# Fitting a nanobody to a ricin B lectin domain

The surface this nanobody covers is mostly loop: the N-terminal stretch of a Mucoromycota ricin B lectin domain-containing protein, together with a nearby loop carrying an asparagine and a lysine.

Target: MMEQFPPNREFGIRLRDTNFVLDVNNSGTEPGTTIILWNARDEDNDNQKWICENKNIVRNKKTGLVLSVPGLTPNVQFDTQDVTGEENQRFEYYDYTISAQTNDNLVLGVAGTAVEGGRVSLIERNNDSKLQQWEII

Starting nanobody: EVQLLESGGGLVQPGGSLRLSCAASGRTDSIFAMAWFRQAPGKERELVSEILSTGSIFYADSVKGRFTISRDNSKNTLYLQMNSLKPEDTAVYYCNAYLDINNRLEPYWGQGTLVTVSS

Backbone model:
Amino acid sequence: MMEQFPPNREFGIRLRDTNFVLDVNNSGTEPGTTIILWNARDEDNDNQKWICENKNIVRNKKTGLVLSVPGLTPNVQFDTQDVTGEENQRFEYYDYTISAQTNDNLVLGVAGTAVEGGRVSLIERNNDSKLQQWEII
Amino acid sequence: EVQLLESGGGLVQPGGSLRLSCAASGRTDSIFAMAWFRQAPGKERELVSEILSTGSIFYADSVKGRFTISRDNSKNTLYLQMNSLKPEDTAVYYCNAYLDINNRLEPYWGQGTLVTVSS
């Protein structure tokens, strides 16, 4: 099935069956600002909105930085960085899963308990885990 | 490459209906997403509705419940059924398609069709 990030609109990224969305911590504009889970807000929420560029680059609406990991290895944590277009910034959405473009066994997820303010990491794919299942809203 | 040709625009009174069509030709099997945009005089072009190749549909808040996007894959035609039209719906409506070519998304646009809602 083809990649499903919508090319024509901004969107939220919500952990399935929760009210938690990906959020740029304190709307920080510096490269390296962390991405956390936070309750979805109805207003003043541009740091919880993302724009997909060219299928697989995911840019934060508020800060202009992109979804990034320091490397394509298990248990590294996501942050936001200036765009480089390299593999550590290229992700695909398919069947509730956000995976690295070049290794679909490395996916966006929660490496423990989903809590407000908790970090998100690149983890090994487990199709039975709700902690790796995301809805595009 | 794909060519997109809109039709169905016109003058209609408030509360009326129109159905827009966008006929796609060329490399239609590479279409990743199709959408309707509109641009009112003096305003920026805005997304009205989008349908992904998977069938997922999005509507802008201003048109939810009044407009319906659909696609007939056998005719390679995108539709926008516009009901309960308001003067603020007056705009040039553009068909958009993104094609997946060599693992890159490339946008294509139609020429537009004018919709005027006026008493």

All structures and binding effects here are computed, not measured. Numbering runs sequentially along each chain, rather than by an antibody scheme. Each mutant edits the template, the best nanobody so far, and is compared with it.

## 1. Edits in CDR3

Problem: Is the Y98D/L105R mutant's predicted binding stronger or weaker?

Solution: Weaker. In the template, Y98 rests on target P7 and N8, while L105 touches target K55 and hydrogen-bonds through its backbone to target N54. The mutant has no reliable pose. Aspartate may cover a proline poorly, and arginine may repel the lysine.

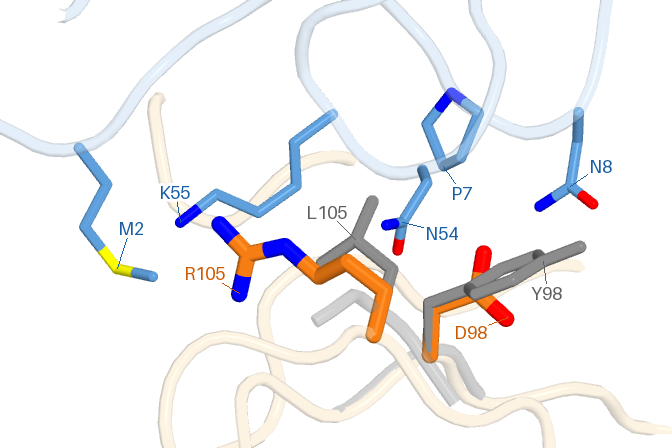
Y98D and L105R on the template's pose near target P7, N8, N54 and K55, with old side chains gray, new ones orange and target residues blue. These views use one predicted model apiece and draw its polar contacts as dashes; the text counts only contacts that most of the models share.

## 2. Edits in CDR1 and CDR2

Problem: Is predicted binding preserved with A35N and S53A?

Solution: No, it is reduced. A35 only grazes target N8, and S53 has no consistent target contact. The mutant's placement is uncertain, and such sparse contacts do not explain the loss.

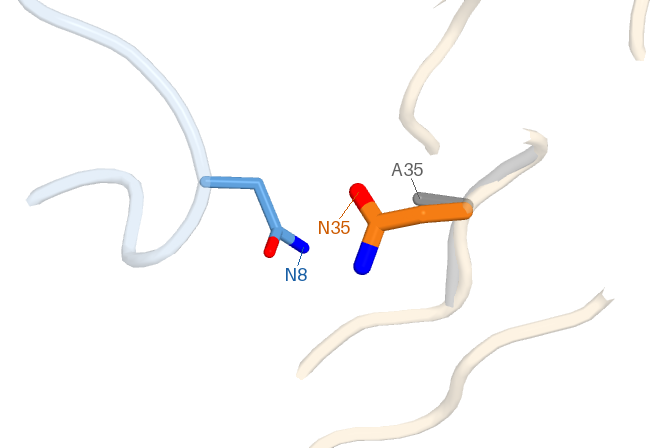
A35N on the template's pose, beside target N8.

## 3. Edits in CDR2 and CDR3

Problem: Do L52M and N103K reduce predicted affinity?

Solution: Yes, it seems to decrease. L52 lies against target P6, and N103 hydrogen-bonds to target K55. No dependable pose emerges, but a lysine facing K55 plausibly brings repulsion.

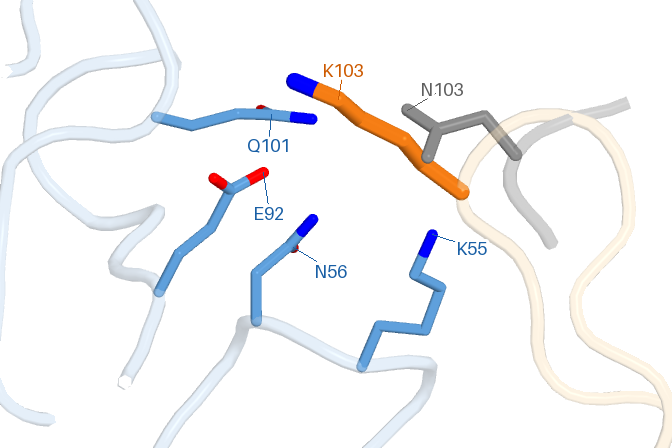
N103K on the template's pose, near target K55, N56, E92 and Q101.

## 4. Edits in CDR2 and CDR3

Problem: With E50H and D100G, is modelled binding stronger or weaker?

Solution: Weaker. E50 hydrogen-bonds to the side chain and backbone of target N8, and D100 forms a salt bridge with target K55. Both carboxylates disappear, and the mutant cannot be placed with confidence. Either loss could matter.

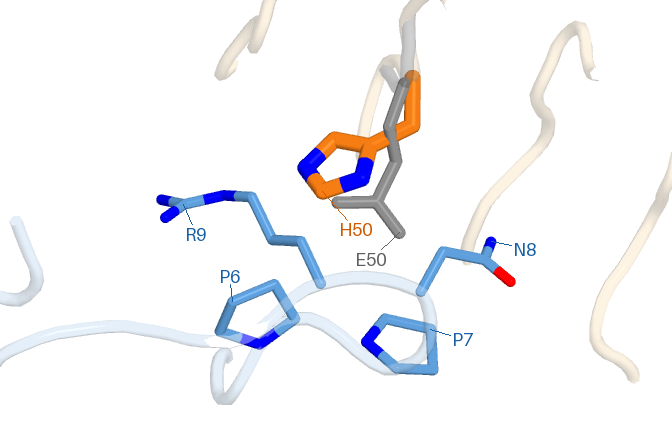
E50H on the template's pose, near target P6 through R9.

## 5. Edits in CDR2 and CDR3

Problem: Does predicted binding survive E50N and Y98H?

Solution: It is reduced, and the pose is unresolved. Shorter, neutral asparagine may not reproduce E50's bonds to target N8, while histidine offers target P7 a smaller ring than Y98 does.

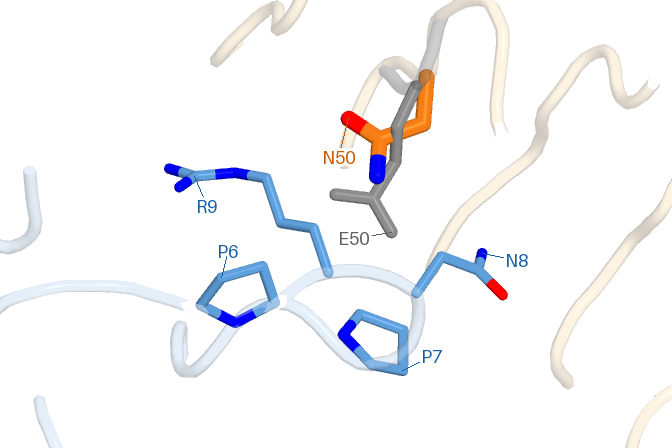
E50N on the template's pose, near target P6 through R9.

## 6. Edits in CDR3

Problem: Do N103D and L105P lower computed affinity?

Solution: No, it seems to increase. D103 turns a hydrogen bond with target K55 into a salt bridge. P105 gives up leucine's backbone bond but nestles against target N54 and K55. Either edit may supply the gain, and both enter the template.

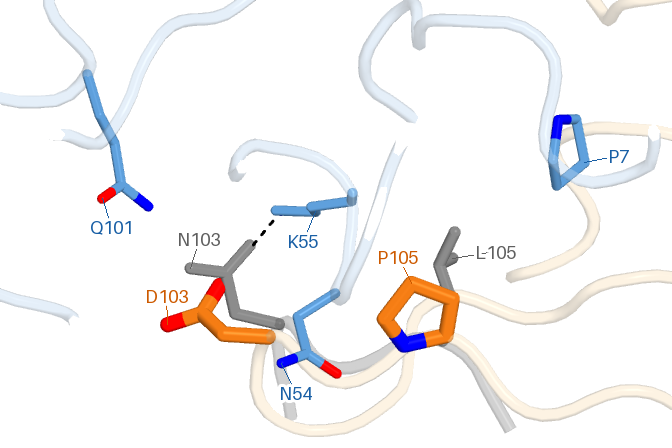
N103D and L105P near target P7, N54 and K55.

## 7. Edits in CDR1 and CDR2

Problem: Is the D29T/L52V mutant expected to bind more strongly or more weakly?

Solution: Much more weakly, with no reliable pose. D29 makes no lasting target contact, whereas L52 touches target P6. Valine may be too short to reach it, though D29T could also disturb CDR1.

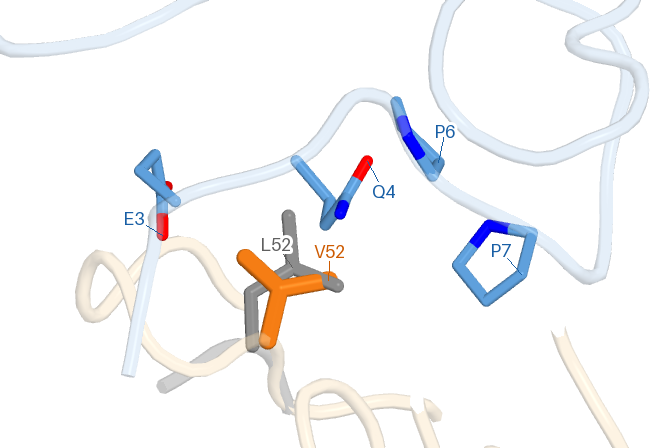
L52V on the template's pose, near target E3, Q4, P6 and P7.

## 8. Edits in CDR2

Problem: Is modelled binding preserved with T54H and F58Q?

Solution: No, it falls sharply. T54 has no steady partner in this template, but F58 lies against target R9. The mutant's pose is uncertain. Aromatic rings suit arginine's flat, charged end, so losing the ring is a plausible cause.

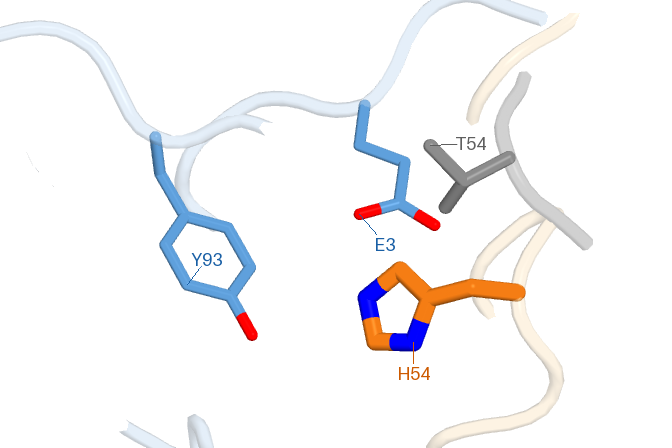
T54H with target E3 and Y93.

## 9. Edits in CDR3

Problem: Do R104F and P105W reduce predicted affinity?

Solution: No, it seems to increase greatly. R104 has no regular contact, and F104 merely brushes target K55. Where P105 reaches only target N54 and K55, W105 spreads across target Q4, F5, P7, C52 and K55, and hydrogen-bonds to Q4. Its broad ring probably matters most, though the edits are not separated. Both join the template.

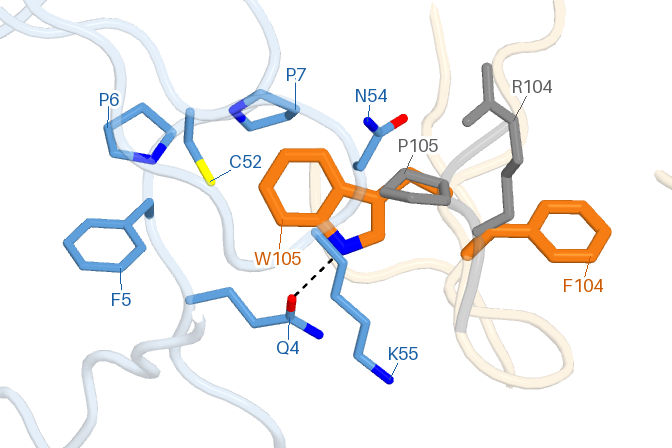
R104F and P105W near target Q4, F5, P7, C52 and K55.

## 10. Edits in CDR1 and CDR2

Problem: With F32W and F58K, is predicted binding stronger or weaker?

Solution: Far weaker, and no convincing pose appears. F32 sits against target Q4 and P7, where tryptophan may be too bulky. F58K replaces the ring beside target R9 with a like charge.

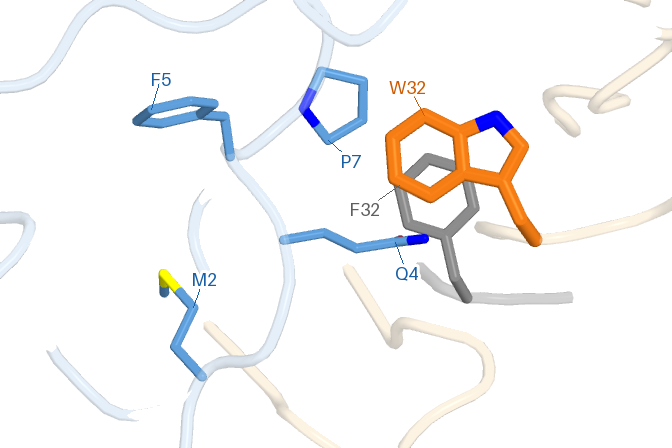
F32W near target M2, Q4, F5 and P7.

## 11. Edits in CDR2 and CDR3

Problem: Is computed binding preserved with F58Y and W105L?

Solution: No, it is greatly reduced. Y58 keeps the contact with target R9. L105 touches target N54 and K55, bonding to N54 through its backbone, but loses tryptophan's reach to target Q4, F5, P7 and C52. That loss likely outweighs new contacts from binder F32 to target K55, and from binder L52 and S53 to target Q4.

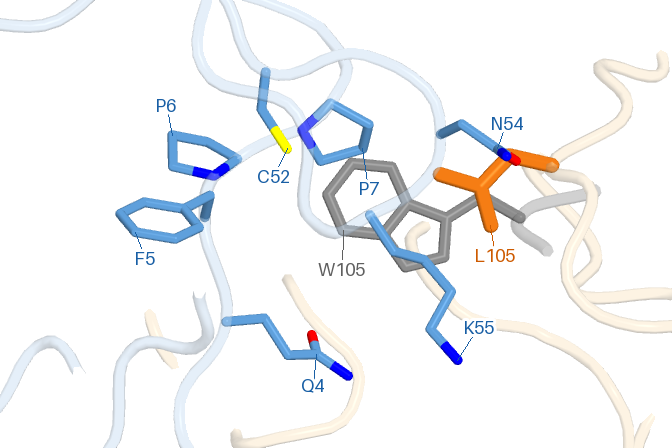
W105L near target Q4, F5, P7, C52, N54 and K55.

## 12. Edits in CDR1 and CDR2

Problem: Do F32V and T54D lower modelled affinity?

Solution: No, it seems to increase. V32 trades phenylalanine's packing on target Q4 and P7 for a backbone hydrogen bond to Q4. T54 touches target E3; D54 also reaches target M2 and bonds to E3's backbone, despite their like charges. Binder L52 gains target M2, while binder F104 and W105 engage target N54. A better-seated target N-terminus may explain the gain. Both edits enter the template.

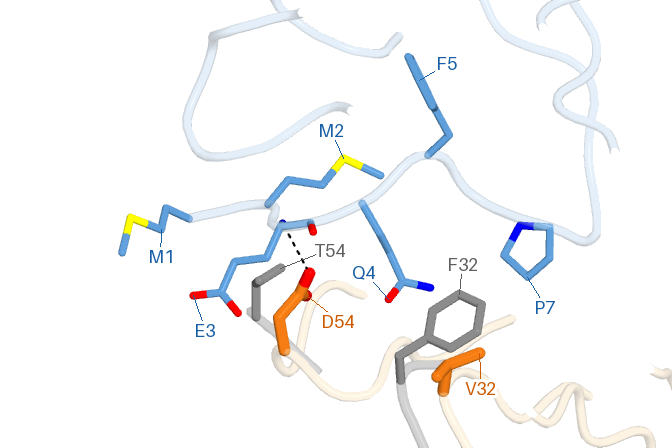
F32V and T54D beside target M2, E3, Q4 and P7.

## 13. Edits in CDR2 and CDR3

Problem: Is the L52F/F104Y mutant's predicted binding stronger or weaker?

Solution: Much weaker. Y104 still touches target N54, and F52 adds target P7 to leucine's contacts with M2 and P6. However, binder V32 and E50 lose their bonds involving backbone atoms, to target Q4 and N8 respectively, and binder A33 leaves target P7. The ring at 52 may wedge this stretch away.

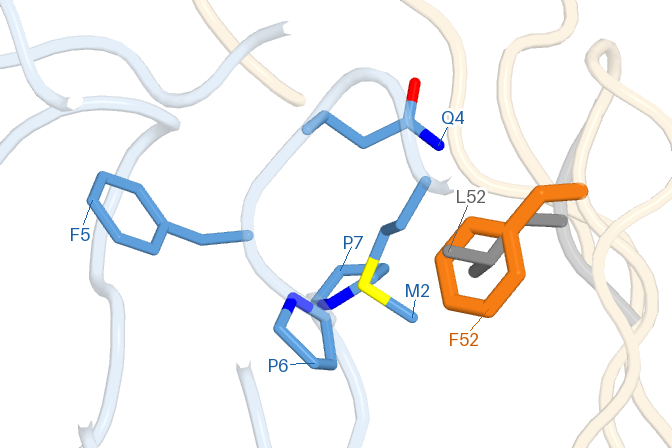
L52F near target M2, P6 and P7.

## 14. Edits in CDR3

Problem: Is predicted binding preserved with D103G and F104E?

Solution: Yes, essentially. D103's salt bridge to target K55 goes, as do the contacts of F104 and W105 with target N54. G103 and E104 only skim those target residues. The lost contacts seem dispensable, unless the new glutamate's charge compensates. The template stays unchanged.

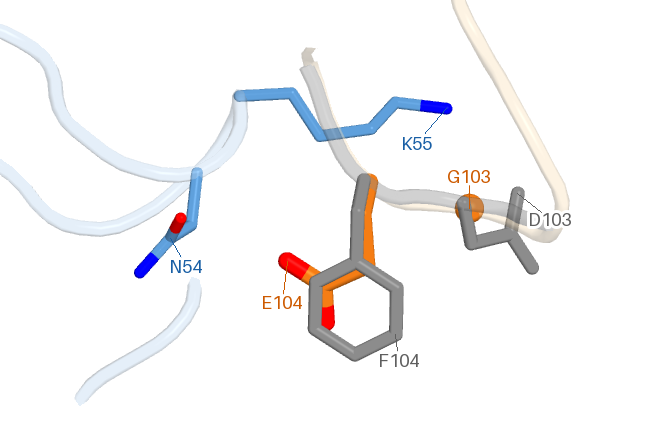
D103G and F104E beside target N54 and K55.

## 15. Edits in CDR3

Problem: Do D100Y and W105V reduce computed affinity?

Solution: Yes, it seems to decrease. D100's salt bridge to target K55 and W105's packing around target P7 and C52 vanish, and the nanobody adopts a different pose. Y100 meets target W38 and E116, while V105 touches target I36 and G117 and bonds through its backbone to target N25. The original residues probably help anchor the template's pose.

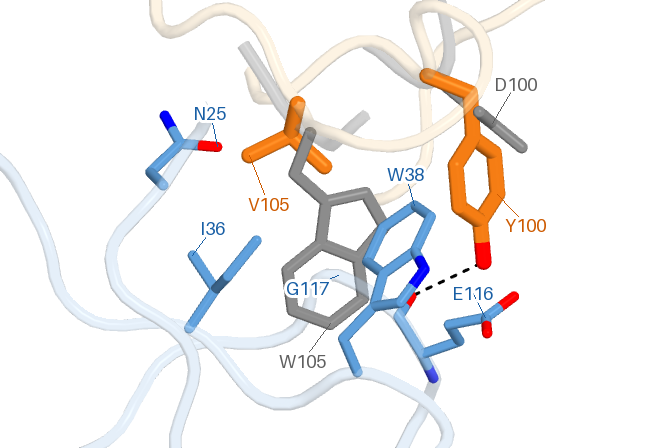
D100Y and W105V near target N25, I36, W38, E116 and G117, with the template laid onto the mutant's pose.

## What this target wants

The best design is mutant 12, carrying F32V, T54D, N103D, R104F and L105W relative to the start. Its interface is confidently modelled, and its predicted binding is far stronger.

Final nanobody: EVQLLESGGGLVQPGGSLRLSCAASGRTDSIVAMAWFRQAPGKERELVSEILSDGSIFYADSVKGRFTISRDNSKNTLYLQMNSLKPEDTAVYYCNAYLDINDFWEPYWGQGTLVTVSS

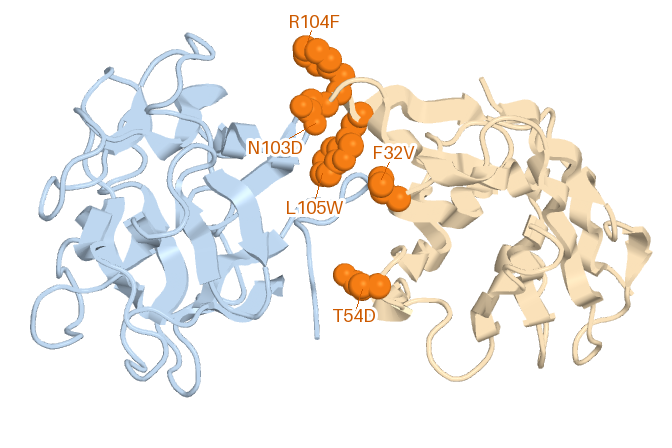
The final complex, with the target pale blue, the nanobody pale orange and side chains that differ from the start as orange spheres.

Because every mutant pairs its edits, preferences at single positions are inferences. The predictions favor tryptophan at binder 105, spanning target P7, C52, N54 and K55. They favor enclosing target P7 and N8 with binder A33, F37, L47 and Y98, while binder E50 and N96 supply hydrogen bonds to N8.

Target R9 appears to suit phenylalanine at binder 58, and target K55 an acidic partner such as binder D100; binder 103 and 104 look more tolerant. Along the target's N-terminus, the predictions favor leucine at binder 52, with valine at 32 and aspartate at 54 together.

They disfavor positive charges facing target R9 or K55, extra bulk at binder 32 or 52, and replacing binder E50, Y98 or W105.